# A nanobody against very short patch repair endonuclease

The surface this nanobody covered had two main parts: the target's C-terminal helix with its short tail, and a neighbouring patch of loops. Both mixed hydrophobic side chains with basic ones. The target was very short patch repair endonuclease, a DNA repair enzyme from Pseudomonadota. All structures here were modelled, so every binding effect is a prediction.

Target sequence: MGSFNLPTTPQRSRIMSAIRGRDNISTERRMVKILRSQKISGWRRHMKLPGSPDFAFPVGHVAVFVHGCFWHGCPRCYKEPRSNVEYWREKIARNRKRDAKVARQLRRLSWRVLSFWEHSLGDADAVAARIRRALINRLG

Starting nanobody: QVQLVESGGGLVQPGGRLRLSCAASGFTSSIQVMQWYRQSPGTERELVAAINLETGGTDYGDSVKGRFTISRDNAKTTVYLEMNSLKPEDTATYYCSALTITSTYWGRGTQVTVSS

Co-folded model of the target and the binder:
Amino acid sequence: MGSFNLPTTPQRSRIMSAIRGRDNISTERRMVKILRSQKISGWRRHMKLPGSPDFAFPVGHVAVFVHGCFWHGCPRCYKEPRSNVEYWREKIARNRKRDAKVARQLRRLSWRVLSFWEHSLGDADAVAARIRRALINRLG
Amino acid sequence: QVQLVESGGGLVQPGGRLRLSCAASGFTSSIQVMQWYRQSPGTERELVAAINLETGGTDYGDSVKGRFTISRDNAKTTVYLEMNSLKPEDTATYYCSALTITSTYWGRGTQVTVSS
Repeated sequence: MGSFNLPTTPQRSRIMSAIRGRDNISTERRMVKILRSQKISGWRRHMKLPGSPDFAFPVGHVAVFVHGCFWHGCPRCYKEPRSNVEYWREKIARNRKRDAKVARQLRRLSWRVLSFWEHSLGDADAVAARIRRALINRLG
Repeated sequence: QVQLVESGGGLVQPGGRLRLSCAASGFTSSIQVMQWYRQSPGTERELVAAINLETGGTDYGDSVKGRFTISRDNAKTTVYLEMNSLKPEDTATYYCSALTITSTYWGRGTQVTVSS
């Protein structure tokens, strides 16, 4: 076998979009379960804000992101893939840089930014407490 | 036993006024924020107004700014929602909610209907 059969850029983009989409649906469902079980309301999904936060609280101006541990290189959970190492390192680095830029943009618009790692969603009480504290602090 | 009891709902004509009350009782931890939400059939529950019981700081949903006012009594056990210039779009069940650091509590709701 004389050449690698790596996906082309368009094919790679489609594969990565499908994986990201599936992970986003899973983390979004987990957060919705937390918010509902903790009886927290007032959140909206898909608000038109910088970075398209997974959830936003329009009253209180709190934006919530849930980061996939793989896609964003969680220090605790991330294990570097055995193949395409440079691709994944670059992808993680771009995602981290974009996350920081988005957070700055939102803060300039007077939004409080909360970020959660996917793995932290296992502790629903801790997640809810962070959200409640943010909402409380936004009112003075 | 923790309770939030809403009152003051009813039927009113467009342009009318109503005052909702929410009495809190049975709380063992300090309530930090009290809120009013509303929900019409087939819609998502919408936060209408919030007040920080310690600071008096308030915030409002865009659709009610300038028309609704949230306030608290001196004992910080009752909050009010003064609703002015009511529109048919304000028709909903209005729910009181209380936030502590560890928990969120809900009342049973009171119906507000704005119709000619």

Numbering is sequential along each chain, not by an antibody scheme. At the start, the binder's CDR1 and CDR2 lay against target I136 and L139, with CDR2 also reaching V59. CDR3 hydrogen-bonded to target R132, and framework Y37 and W106 met the target loop around K39 and S41. Each step made paired edits to the working design, meaning the best so far.

## CDR1 and CDR2 at the target's tail

A to L at position 50 with N to D at position 52, compared with the starting design, was predicted to reduce affinity sharply. Both original CDR2 residues had rested against target L139, and the variant could not be placed reliably. Leucine may have crowded that spot, or aspartate may have put a charge against a hydrophobic side chain.

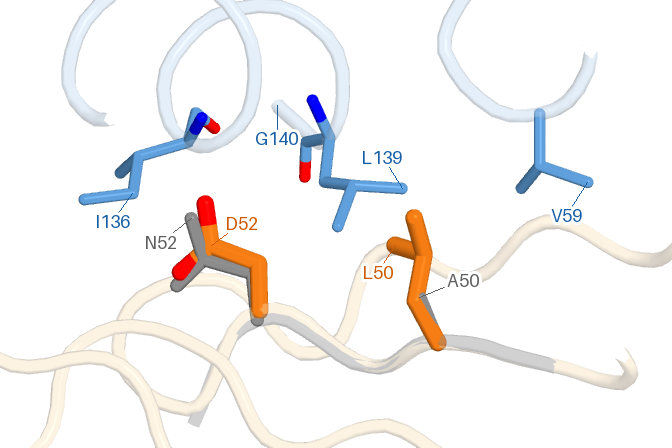
A50L and N52D overlaid on the earlier pose near target V59, I136, L139 and G140, with old side chains gray, new ones orange and target residues blue. Each close-up shows one of several predicted models, with close polar atoms joined by dashes; only those that persist from model to model count as bonds in the text.

When it came to Q to L at position 32 and T to S at position 55, predicted binding got much worse. Binder Q32 had leaned on target I136, while T55 hydrogen-bonded to the backbone of target L139. Serine keeps a hydroxyl and leucine looks suited to isoleucine, yet no dependable pose emerged, and the old contacts did not explain why.

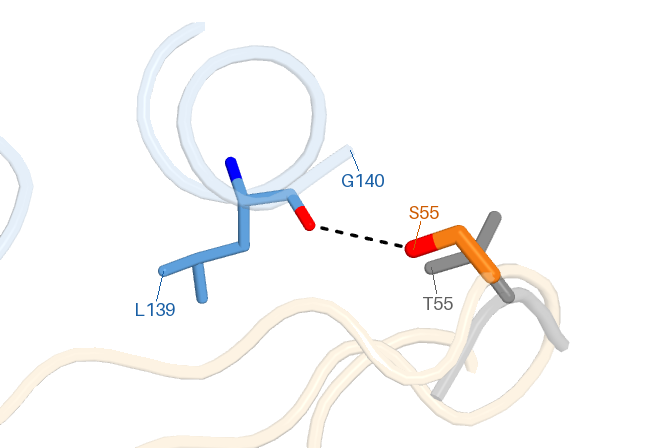
T55S beside target L139 and G140.

Swapped into the working design, A to E at position 50 and G to D at position 57 badly impaired modelled binding. Binder A50 had sat against target L139 and G57 had grazed it. The new complex was uncertain, but carboxylates are costly to strip of water, and a leucine offers them nothing in return. The starting design stayed in place.

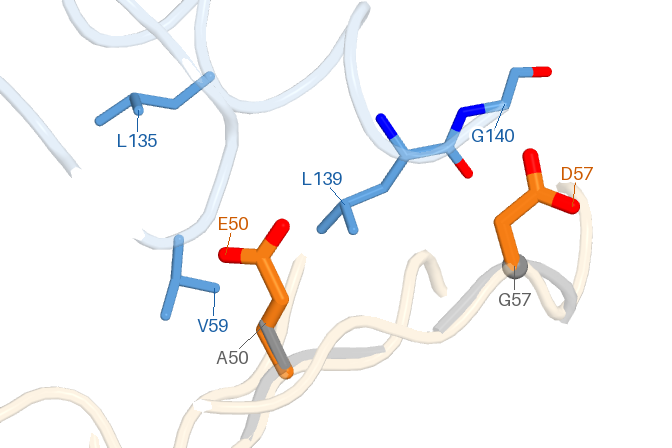
A50E and G57D overlaid on the earlier pose near target V59, L135, L139 and G140.

## CDR2 and CDR3 around target V59 and the helix

With D to W at position 59 and S to K at position 103, the binder was expected to bind more strongly. Binder D59 had contacted target V59 and hydrogen-bonded to the G60 backbone. Tryptophan gave up that bond but reached both V59 and L139, plausibly a better match for these nonpolar residues. Position 103 only brushed target R132, before and after.

Elsewhere, binder I101 gained contact with target R133, while Y37 lost target G42 and A50 lost target L139. Both edits were carried forward.

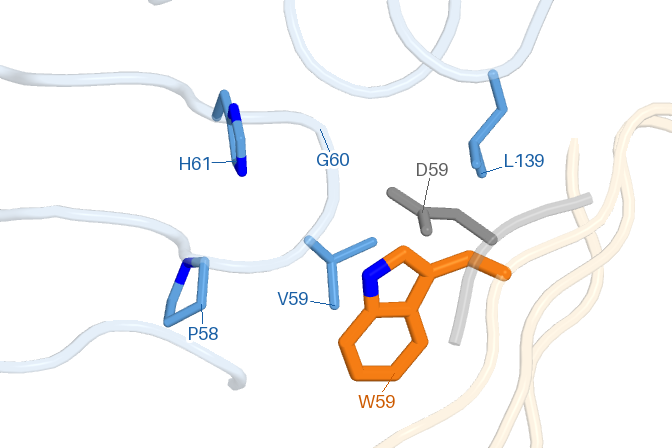
D59W among target P58, V59, G60, H61 and L139.

G to E at position 57 with K to R at position 103 was predicted to lower affinity greatly. The old residues had only skimmed target L139 and R132, respectively, and the variant gave no trustworthy pose. Another acid near L139 was a possible cause, though the arginine could not be cleared.

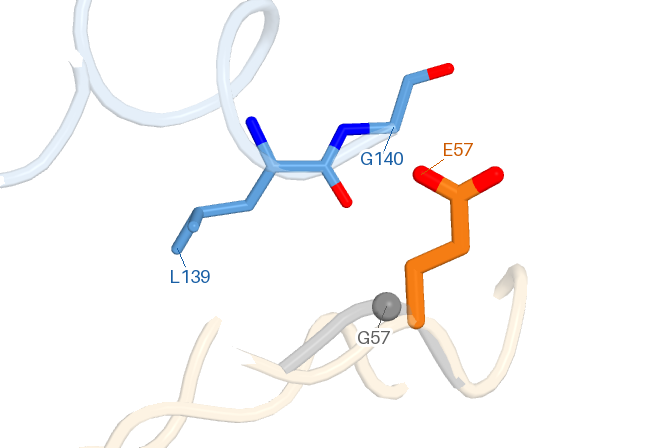
G57E near target L139 and G140.

As for N to G at position 52 and L to E at position 99, computed binding became far weaker. Binder N52 had been contacting target L139 and hydrogen-bonding to the backbones of I136 and L139, while binder L99 covered I136. The pose was unresolved, but glycine has no side chain for such bonds, and glutamate is a poor partner for isoleucine.

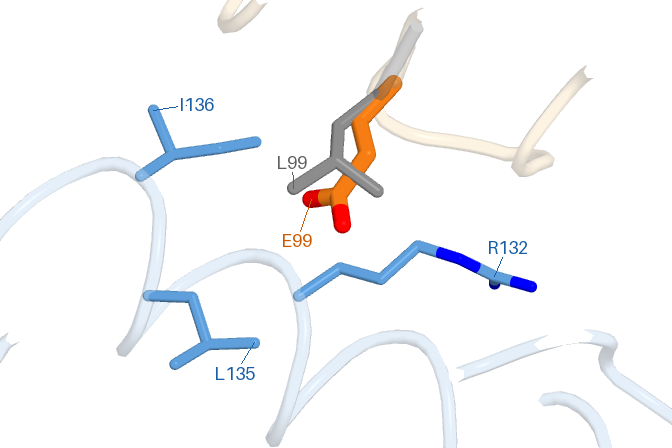
L99E overlaid on the earlier pose near target R132, L135 and I136.

Introducing K to D at position 103 and T to E at position 104 severely impaired predicted binding. Binder K103 had been peripheral, but T104 lay against target K39 and hydrogen-bonded to R132. Acids might seem natural partners for those basic residues, yet no reliable complex formed. Threonine's compact shape may have mattered more than opposite charge.

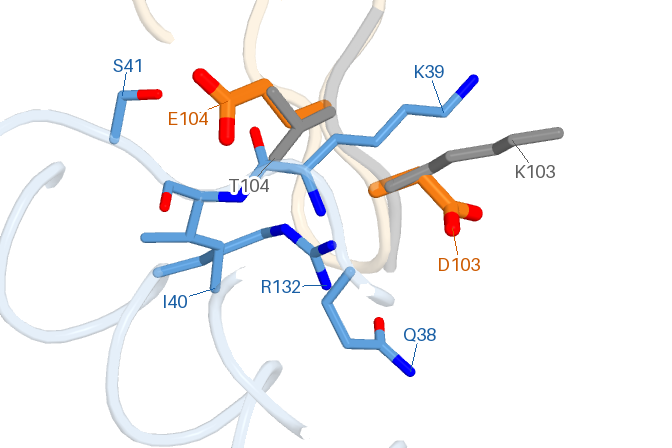
T104E and K103D near target Q38, K39, I40, S41 and R132.

## The CDR loops around target I136, L139 and R132

Edited by Q to E at position 32 and T to I at position 55, the nanobody was expected to bind far less strongly. The two positions kept their respective contacts with target I136 and G140, and binder W59 even gained a hydrogen bond to the target V59 backbone. The contacts did not account for the drop, although charge beside I136 or a missing hydroxyl near the tail could have contributed.

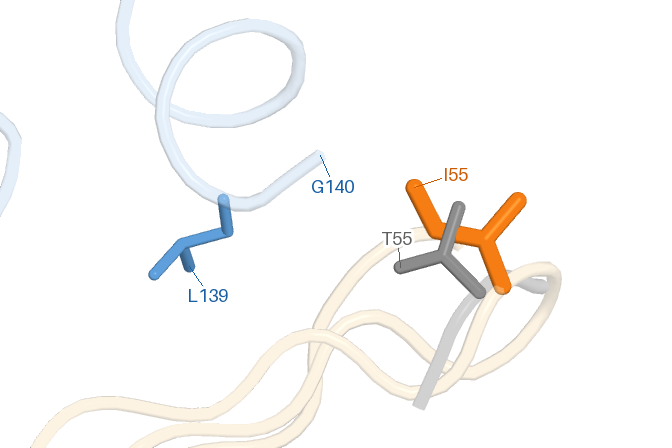
T55I beside target L139 and G140.

V to T at position 33 with T to R at position 58 was predicted to reduce affinity. Binder V33 had spanned target I136 and L139, whereas threonine held only I136, though binder A50 regained L139. Position 58 made no lasting contact in either form, which suggested that trading valine's methyl for a hydroxyl was the cost. The working design still carried just W59 and K103 as edits.

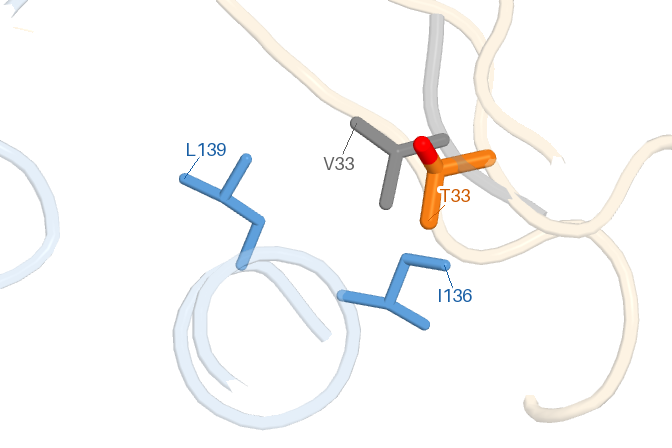
V33T beside target I136 and L139.

When it came to G to T at position 57 and T to K at position 102, modelled binding got better. Threonine settled against target L139, which glycine had only grazed, so a small uncharged side chain may have filled spare room. Position 102 kept its hydrogen bond to target R132, made through the binder backbone and therefore available to either residue. Binder N52 lost its bond to the target I136 backbone. Both edits joined the working design.

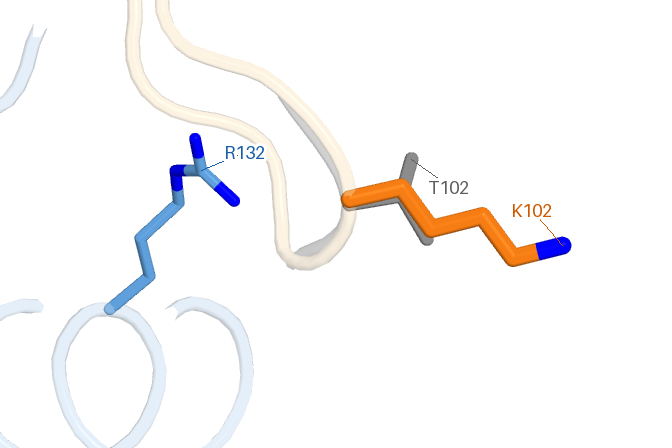
T102K beside target R132.

## Target loops and the adjoining helix

Swapping in W to F at position 59 and T to Q at position 104 greatly weakened predicted binding. Binder W59 had been resting on target V59, and T104 had linked target K39 and R132. No convincing pose remained. Phenylalanine looked the milder change, and both longer replacements for T104 had now accompanied large losses, but neither edit was isolated.

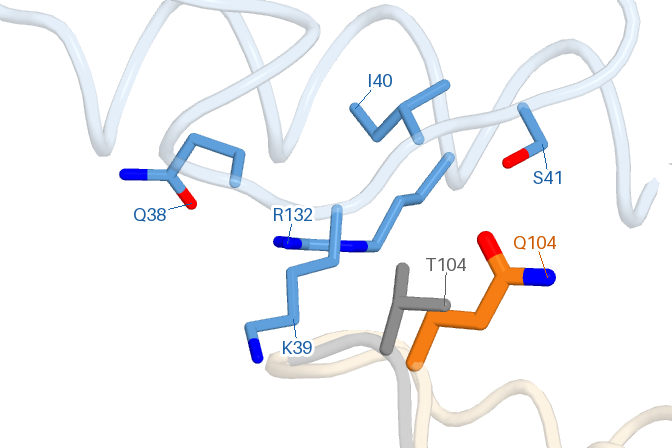
T104Q near target Q38, K39, I40, S41 and R132.

Given W to K at position 59 and T to Q at position 100, the binder was expected to bind more strongly. Tryptophan was by then contacting only target V59, while lysine reached V59 and L139, probably using the hydrocarbon stretch of its flexible side chain. Position 100 stayed at the fringe of target R132 and I136. Both edits were kept.

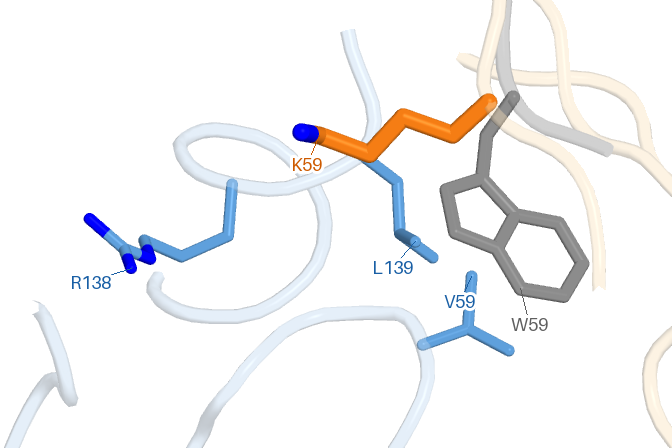
W59K near target V59, R138 and L139.

## CDR2 and CDR3 along the helix and tail

N to L at position 52 with L to P at position 99, compared with that working design, was predicted to cut affinity steeply. Binder N52 now made only glancing contact with target I136, L139 and G140, but L99 lay against R132 and I136. The variant's placement was uncertain. Proline would remove leucine's reach and might also distort CDR3.

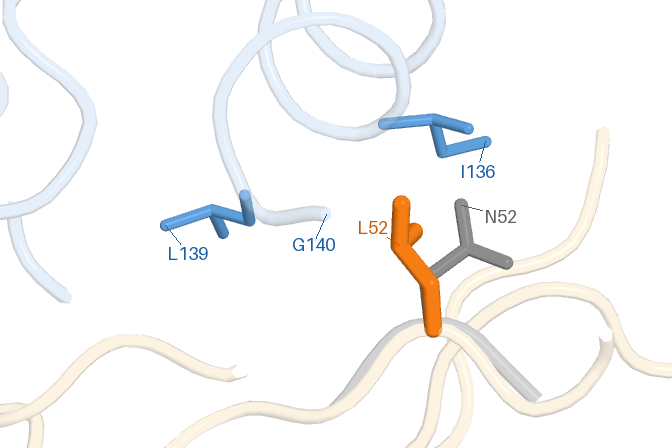
N52L overlaid on the earlier pose near target I136, L139 and G140.

For L to N at position 99 and K to G at position 103, computed binding got worse. Asparagine kept target I136 but lost R132, which position 103 still only brushed. Binder K102's backbone bond to R132 disappeared, as did a salt bridge between binder E44 and target R36. A polar residue at 99 or a more flexible backbone at 103 may have loosened the fit.

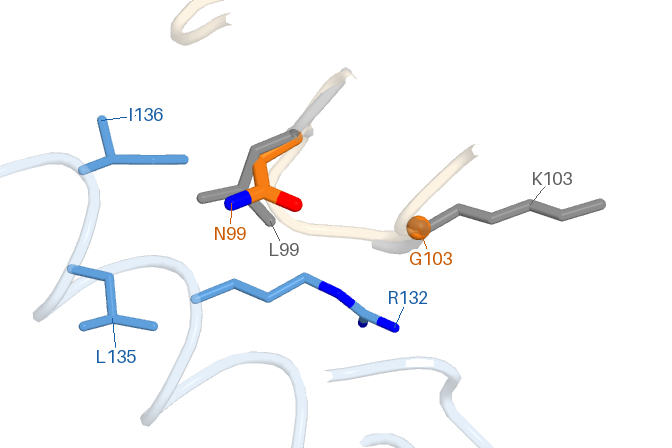
L99N and K103G near target R132, L135 and I136.

Placed in the working design, T to Y at position 55 and I to Y at position 101 heavily impaired predicted binding. Binder T55 had scarcely reached target G140, but I101 had nestled against target A129 and R133, with its backbone hydrogen-bonded to R132. No credible pose was found, perhaps because a bulky ring did not fit against the helix. Neither edit was kept.

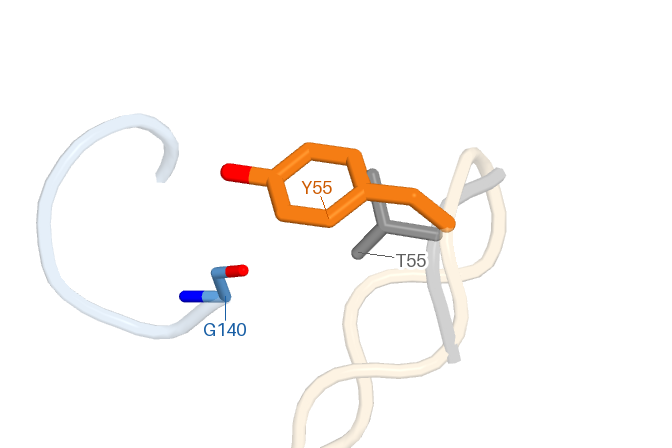
T55Y overlaid on the earlier pose near target G140.

## What this surface wanted

The best design carried T57, K59, Q100, K102 and K103. It was predicted to bind far better than the start, with a confidently modelled interface.

Final nanobody: QVQLVESGGGLVQPGGRLRLSCAASGFTSSIQVMQWYRQSPGTERELVAAINLETGTTKYGDSVKGRFTISRDNAKTTVYLEMNSLKPEDTATYYCSALQIKKTYWGRGTQVTVSS

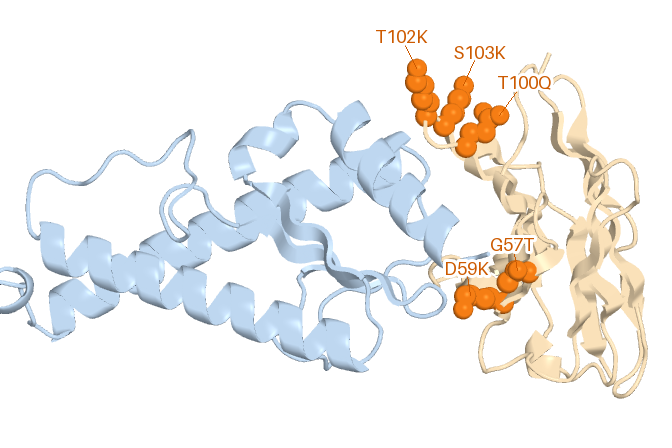
The whole final complex, with the target pale blue, the binder pale orange and side chains that differ from the start as orange spheres.

The predictions favored mostly nonpolar cover for target I136 and L139, supplied by binder V33, A50 and L99 alongside Q32. They also favored a small uncharged residue at binder 57 and a long side chain at 59 that could reach target V59 and L139.

Along the helix, the preferred arrangement had binder I101 against target A129 and R133, with the backbones of 101 and 102 and the compact, polar T104 engaging target R132. The framework contributed too: Y37 and W106 held the target's K39 to S41 loop, L47 met target V59, and acidic E44 paired with target R36.

Because edits came in pairs, individual effects remained inferences. Still, the predictions argued against new acids near target I136, L139 or R132, and against replacing binder N52, T55, L99 or T104 with any of the residues tried.